Target, a PadR-like family transcriptional regulator: MTKINKELLKGSSDILLLKILADKPLYGYEIAKQIKQLSDDVLAMGEGTLYPLLHRLEQAKLLESFWQDANGRKRKYYALTAQGKKILETKTAEWKAFTEAINSIVS

Starting nanobody, numbered sequentially and not by an antibody scheme: QVQLQESGGGLVQPGSSLRLSCAASGFFFELHGMHWVRQAPGKGPEWVSSINYDGSEINYATSVKGRFSISRDNPSKTLYLQMNSLRPEDSAVYYCAASGPEEYSEGDLDFAYRGQGTQVTVSS

Predicted complex (target, then binder):
Amino acid sequence: MTKINKELLKGSSDILLLKILADKPLYGYEIAKQIKQLSDDVLAMGEGTLYPLLHRLEQAKLLESFWQDANGRKRKYYALTAQGKKILETKTAEWKAFTEAINSIVS
Amino acid sequence: QVQLQESGGGLVQPGSSLRLSCAASGFFFELHGMHWVRQAPGKGPEWVSSINYDGSEINYATSVKGRFSISRDNPSKTLYLQMNSLRPEDSAVYYCAASGPEEYSEGDLDFAYRGQGTQVTVSS
Repeated sequence: MTKINKELLKGSSDILLLKILADKPLYGYEIAKQIKQLSDDVLAMGEGTLYPLLHRLEQAKLLESFWQDANGRKRKYYALTAQGKKILETKTAEWKAFTEAINSIVS
Repeated sequence: QVQLQESGGGLVQPGSSLRLSCAASGFFFELHGMHWVRQAPGKGPEWVSSINYDGSEINYATSVKGRFSISRDNPSKTLYLQMNSLRPEDSAVYYCAASGPEEYSEGDLDFAYRGQGTQVTVSS
């Protein structure tokens, strides 16, 4: 199983969170679970990485958050803003170009 | 690894005060709502008090309101319970517990983490 260098994860962290949230609002546990599942366990974000990143993206107005109450339990959900969706499109295009260029050299 | 370590219990007379502490490690304490739960011998667990992640929302069970005070110190990752005017009915093992990150509940016994407990005995 290939270990992913922390510097590579840092460079892709924004696009990962924005992409995970593209379909619907999710709360932090579910976001972390989906990152792990969709990457076949290659990628993982612990609390100390995930929540500061969510808060930074919200401060930048790429995400918004709200509390949802169900059965006496309140959870903070995050959702993409319109600005966040635009940034996701730009970062996705940049990522595709970057990975294609790298693969042309190393493959 | 997550750890919650309670301390400060003991044997006291009715009317006494005790201050319980709970030292947390292995998780990002300031993201979690924190709780005190107690369990007397032969009884089910009883929710005592809750405090949200920044201390701005605090709730107590009716049986302890006005006598107990919950607080937290996020820099030191410590939860507290000040117990005043203790009664024999307060005798129990007291547990420190945490909700999941950025979630909160009161009166709920479904926690992400729970400590081993500290014994409080109030005897006449």

All structures here are predicted, and the binding outcomes are computed from them, not measured.

## Round 1: D110I

D110I replaces an aspartate in the binder's CDR3 that only grazes target R73. Predicted binding by the variant trails far behind that of the starting design, which remains the current lead. The variant cannot be placed reliably on the target. So light a contact hardly explains the loss, though the charge may help attract R73 or shape the loop.

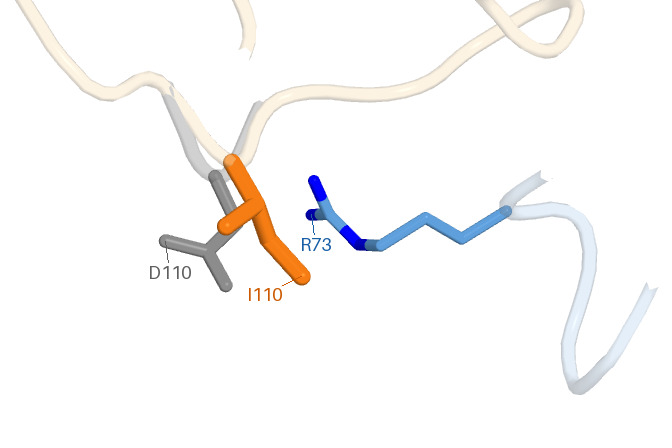
D110I overlaid on the earlier pose near R73, with the old side chain gray, the new one orange and target residues blue. These views use one predicted model apiece and draw its polar contacts as dashes; the discussion ignores those that don't recur across predictions.

## Round 2: D108W

D108W puts tryptophan in place of a CDR3 aspartate that forms a salt bridge with target R73. In modelled binding, the variant greatly underperforms the current lead and is dropped. No dependable complex emerges, probably because the bulky, neutral ring cannot replace the charge pairing.

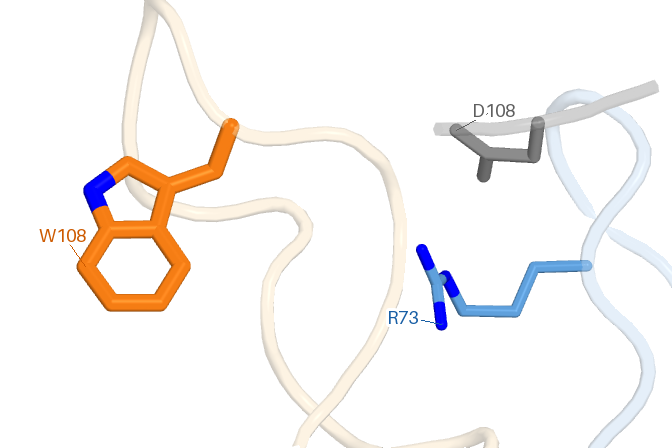
D108W overlaid on the earlier pose, beside target R73.

## Round 3: E106P

E106P changes a CDR3 glutamate that brushes G72 in a target loop. With this edit, the binder is predicted to bind more tightly, and the variant becomes the current lead. Proline touches G72 just as lightly, so that contact does not explain the gain. Its ring restricts the backbone and may steady CDR3 in a suitable shape.

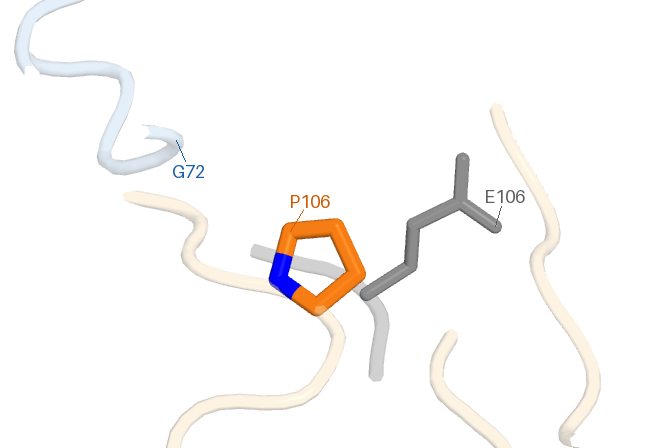
E106P next to target G72.

## Round 4: Y104F

Y104F removes the hydroxyl from a CDR3 tyrosine whose backbone hydrogen-bonds to the backbone of target K74. Computed binding resembles that of the current lead, so tyrosine stays. Phenylalanine keeps the same bond, and the hydroxyl appears to add little.

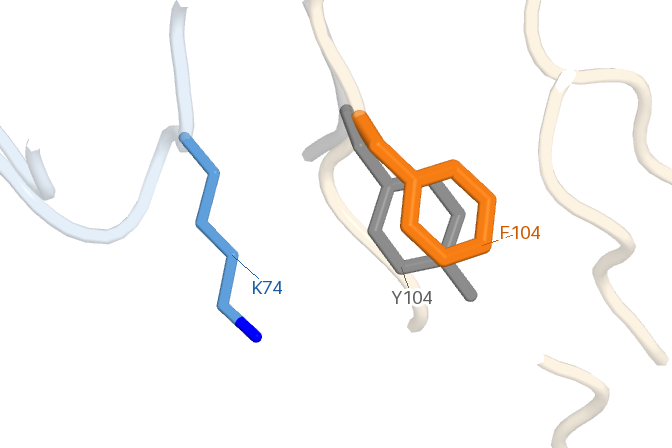
Y104F next to target K74.

## Round 5: Y104I

Y104I swaps the same tyrosine, with its main-chain bond to target K74, for a branched aliphatic residue. The variant's predicted binding falls short of the current lead's, and the edit is set aside. Isoleucine keeps the bond and rests against target W67. Elsewhere, binder F28 gains contact with target E47, while binder E57 loses its salt bridge to K74. Replacing the flat ring may shift neighbouring residues at a cost that the added contacts do not repay.

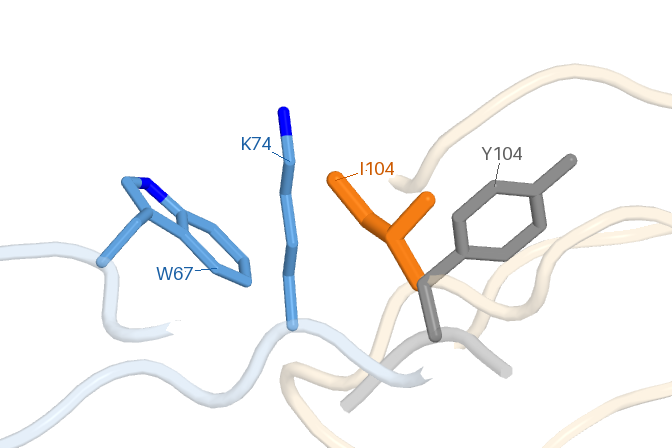
Y104I with target W67 and K74.

## Round 6: E102D

E102D shortens a CDR3 glutamate that lies against target Y51, K76 and Y78, hydrogen-bonds to H55 and Y78, and pairs its backbone with that of K76. Once shortened, the binder is expected to bind far more loosely, so E102 stays. The variant has no reliable binding geometry. Since the charge is unchanged, the likely problem is reach toward H55 and Y78.

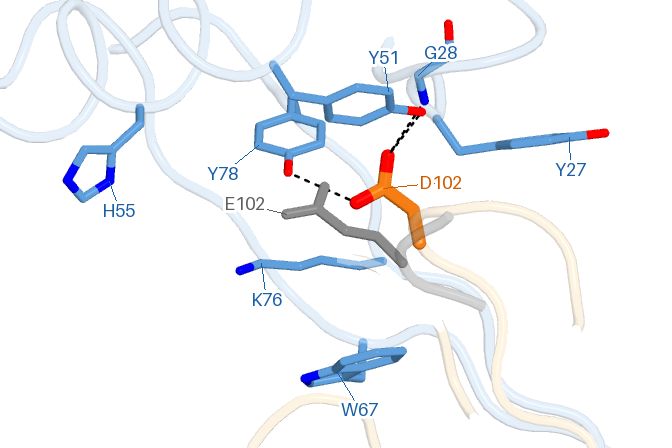
E102D among target residues including Y51, H55, K76 and Y78.

## Round 7: E103L

E103L replaces a CDR3 glutamate that forms salt bridges with target R73 and R75 and lies along R75. Modelled binding falls far below that of the current lead, which is kept. The variant's placement is uncertain, and a purely hydrophobic side chain probably suits these positively charged arginines poorly.

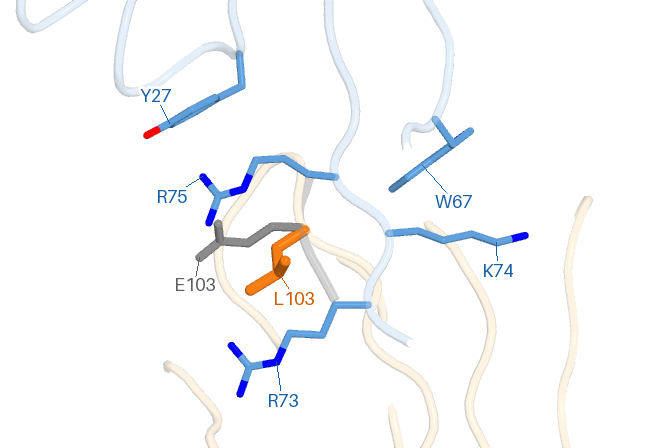
E103L near target W67, R73, K74 and R75.

## Round 8: E103D

E103D keeps the charge that pairs with target R73 and R75 but shortens the side chain. The variant underperforms the current lead in predicted binding and is not kept. Both salt bridges and the packing against R75 persist, so the contacts give no clear explanation. Aspartate may meet the arginines with less favorable geometry.

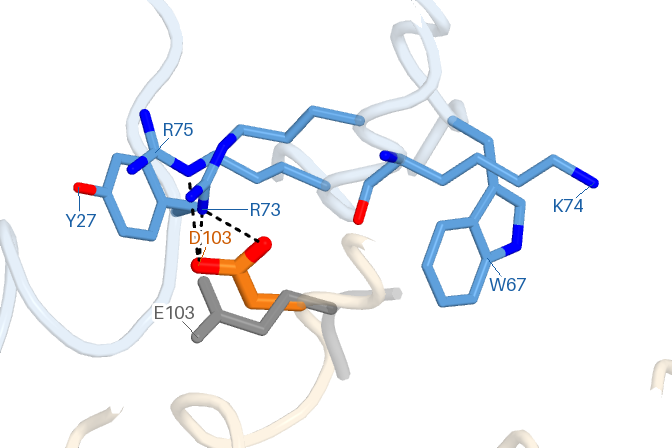
E103D near target W67, R73, K74 and R75.

## Round 9: F28V

F28V shrinks a CDR1 phenylalanine that, in the current lead, makes a backbone hydrogen bond to target E47 and sits against G48. With valine in place, the binder is predicted to hold the target more tightly, and F28V joins E106P in the current lead. Valine keeps the hydrogen bond and leans on E47 instead of G48. The smaller side chain may fit this helical surface more comfortably.

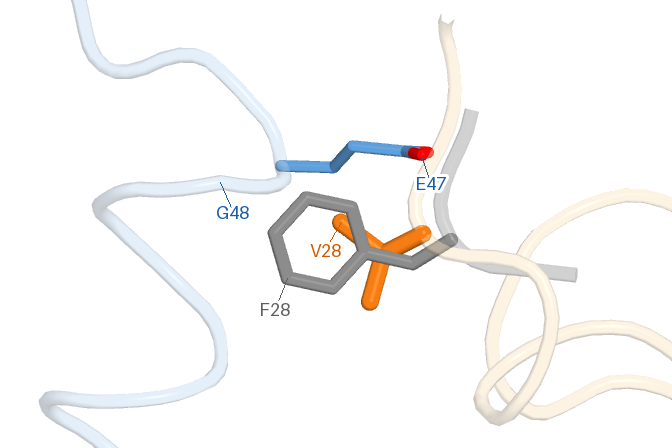
F28V with target E47 and G48.

## Round 10: H32K

H32K replaces a CDR1 histidine that hydrogen-bonds to target E47. Computed binding lags far behind that of the current lead, so histidine stays. No trustworthy arrangement of the complex results. Lysine could in principle pair with E47, which suggests that histidine's shape and bonding position matter more than opposite charge.

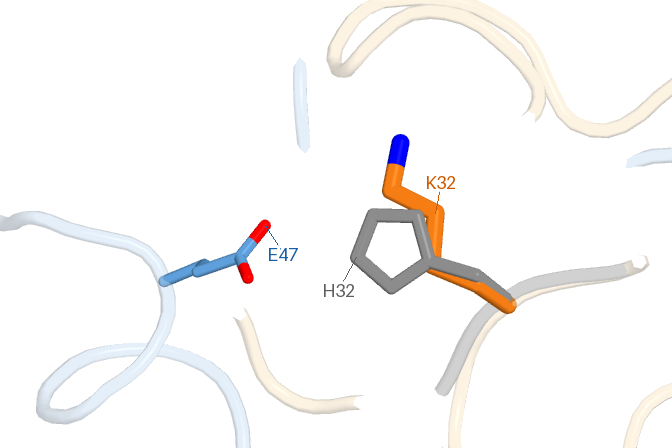
H32K overlaid on the earlier pose, beside target E47.

## Round 11: E102I

E102I puts a hydrophobic residue where the binder's glutamate hydrogen-bonds to target H55 and Y78 and contacts Y51 and K76. The variant's expected binding is far weaker than the current lead's, and the edit is dropped. Its position on the target is unresolved. Isoleucine's side chain cannot form hydrogen bonds, and nonpolar bulk seems to be no substitute.

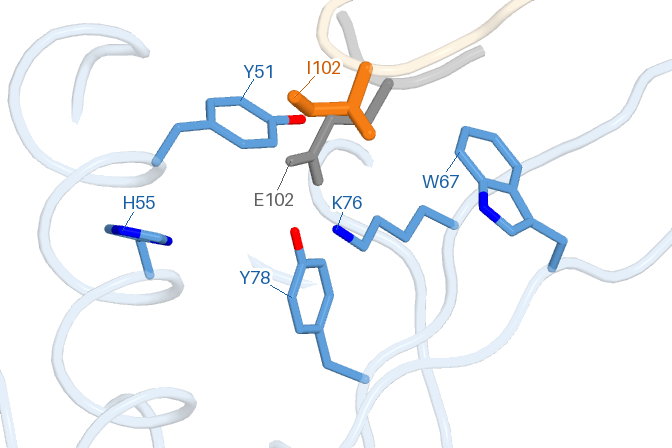
E102I among target Y51, H55, W67, K76 and Y78.

## Round 12: H32Q

H32Q exchanges the histidine bonded to target E47 for a neutral amide. After this edit, the binder is predicted to bind much more loosely, and the current lead stands. The variant does not settle convincingly on the target. Glutamine can donate a hydrogen bond, as lysine can, so both results point to a role for the ring itself.

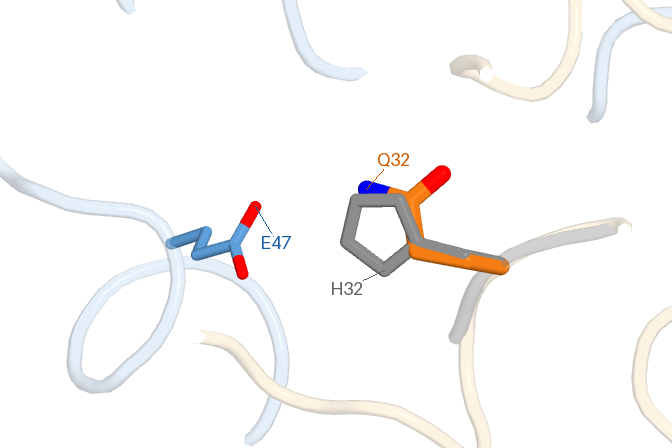
H32Q overlaid on the earlier pose, beside target E47.

## Round 13: E103T

E103T places a small polar residue where glutamate bridges target R73 and R75. Predicted binding trails that of the current lead, so E103 stays. Threonine touches both arginines without the salt bridges, while binder D110 gains a salt bridge to R73. That partial compensation may be why the loss is milder than with leucine.

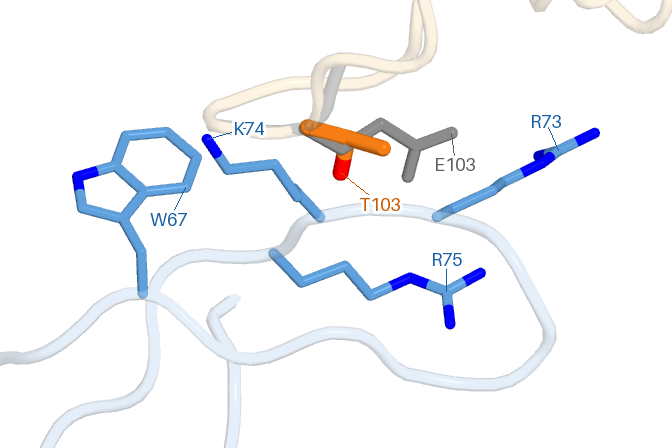
E103T near target W67, R73, K74 and R75.

## Round 14: Y104D

Y104D introduces an acid at the CDR3 tyrosine that pairs with the backbone of target K74. In computed binding, the variant heavily underperforms the current lead and is discarded. Its contacts cannot be assigned reliably. Taken with phenylalanine and isoleucine, this suggests that a large, preferably aromatic side chain supports the loop, even though the bond to K74 uses only the main chain.

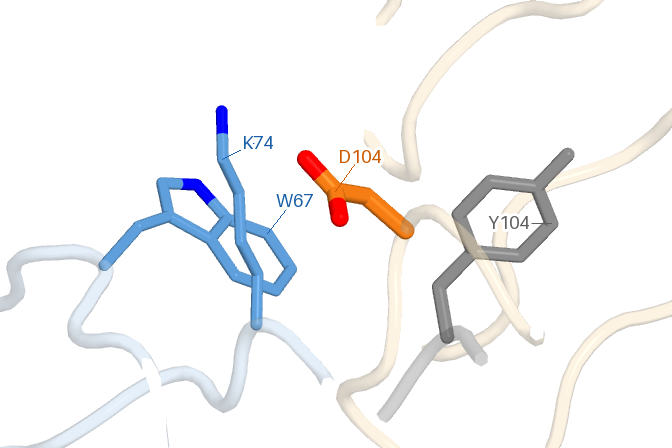
Y104D with target W67 and K74.

## Round 15: E102G

E102G removes the side chain that sits among target Y51, K76 and Y78 and hydrogen-bonds to H55 and Y78. With glycine here, the binder is expected to bind far more weakly, and the current lead is unchanged. No well-defined complex forms in the prediction. Glycine could still bond to the K76 backbone, so that pairing alone is probably insufficient.

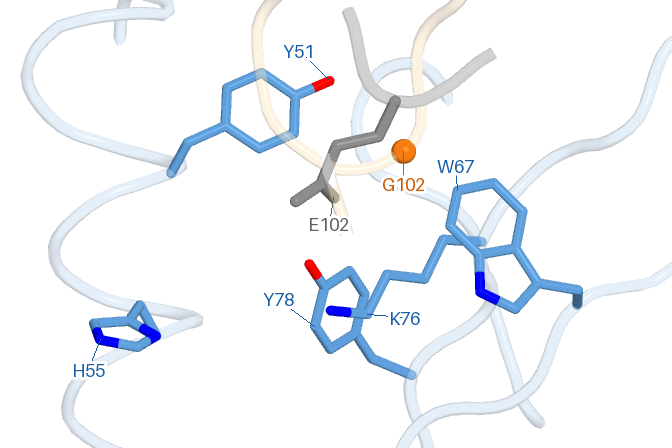
E102G among target Y51, H55, W67, K76 and Y78.

## Round 16: E57W

E57W replaces a CDR2 glutamate that forms a salt bridge with target K74. Predicted binding surpasses that of the current lead, and the edit is carried forward with E106P and F28V. Tryptophan gives up the salt bridge and lies against target W67 and K74. Covering an aromatic ring and the lysine's hydrocarbon stem may be worth more than the charge pair.

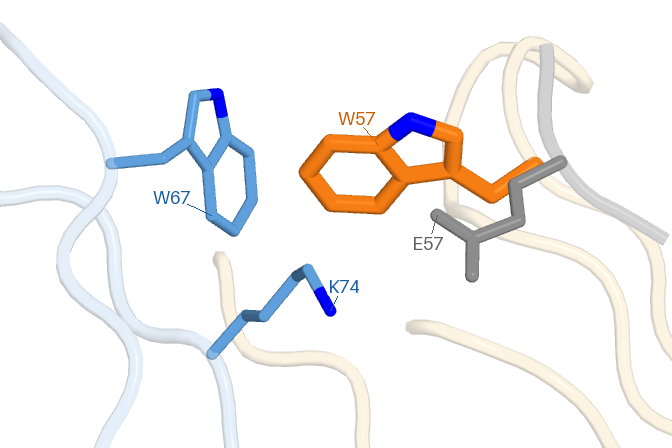
E57W with target W67 and K74.

## Round 17: W57Y

W57Y puts a smaller aromatic residue where the new tryptophan meets target W67 and K74. The variant's modelled binding falls far short of the current lead's, so tryptophan stays. Tyrosine makes no consistent contact with the target. Its single ring may be too small to span the two residues.

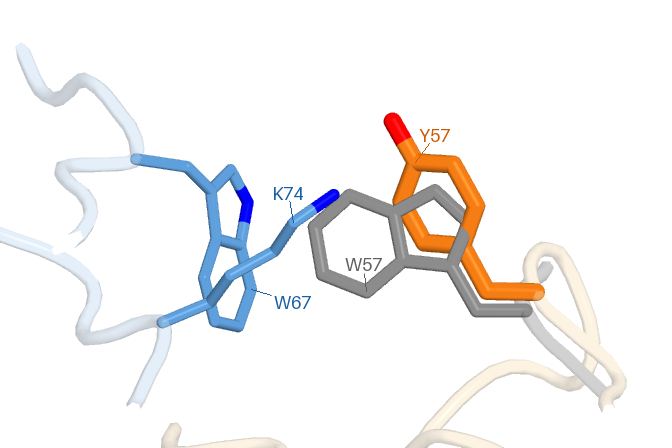
W57Y with target W67 and K74.

## Round 18: P101N

P101N replaces a CDR3 proline that rests against target Y51. With asparagine here, the binder is predicted to bind far more loosely, and proline is retained. The variant's binding mode is unclear. Proline probably both offers Y51 a nonpolar surface and holds the backbone that positions binder E102.

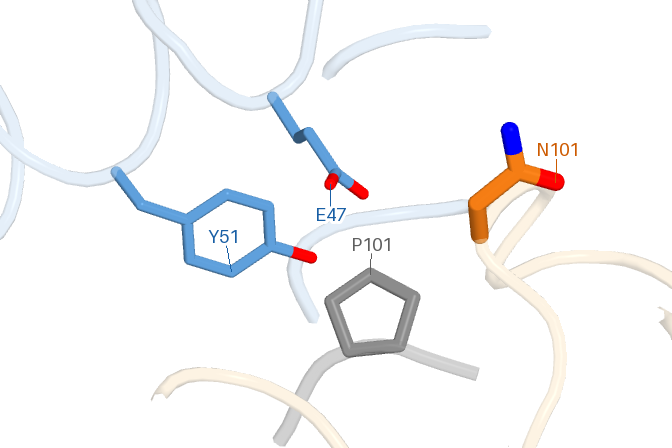
P101N overlaid on the earlier pose, with target E47 and Y51.

The best design of the series carries F28V, E57W and E106P. Its predicted binding is far better than the starting design's, and its interface is modelled with moderate confidence.

Final sequence: QVQLQESGGGLVQPGSSLRLSCAASGFVFELHGMHWVRQAPGKGPEWVSSINYDGSWINYATSVKGRFSISRDNPSKTLYLQMNSLRPEDSAVYYCAASGPEEYSPGDLDFAYRGQGTQVTVSS

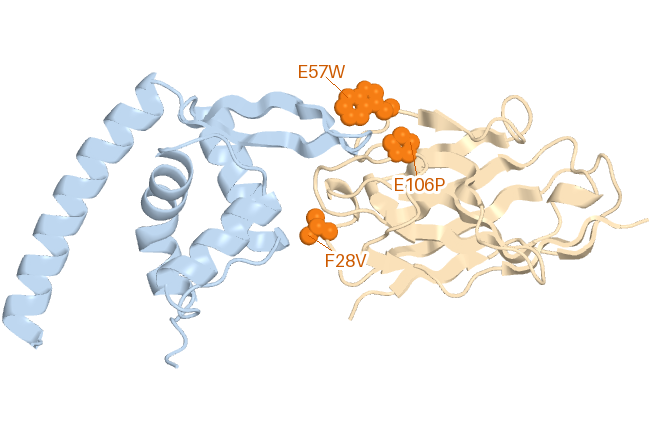
The whole final complex, with the target pale blue, the binder pale orange and the side chains that differ from the start as orange spheres.

The predictions favor a binder whose CDR3 pairs its backbone with the target strand at K74 and K76 and presents well-placed acids. Binder position 102 calls for glutamate to reach target H55 and Y78, and position 103 does best with glutamate facing R73 and R75. Aspartates at 108 and 110, near target R73, are preferred over the hydrophobic replacements tried. Around these acids, the binder's loop favors proline at 101 and 106 and tyrosine or phenylalanine at 104.

Outside CDR3, the predictions favor valine at binder position 28 and histidine at 32 against target E47, and tryptophan at 57 across target W67 and K74. They argue against removing or shortening the CDR3 acids, adding an acid at 104, or trusting a similar residue to do the same job: aspartate for E102, glutamine for H32 and tyrosine for W57 each bring a large predicted loss.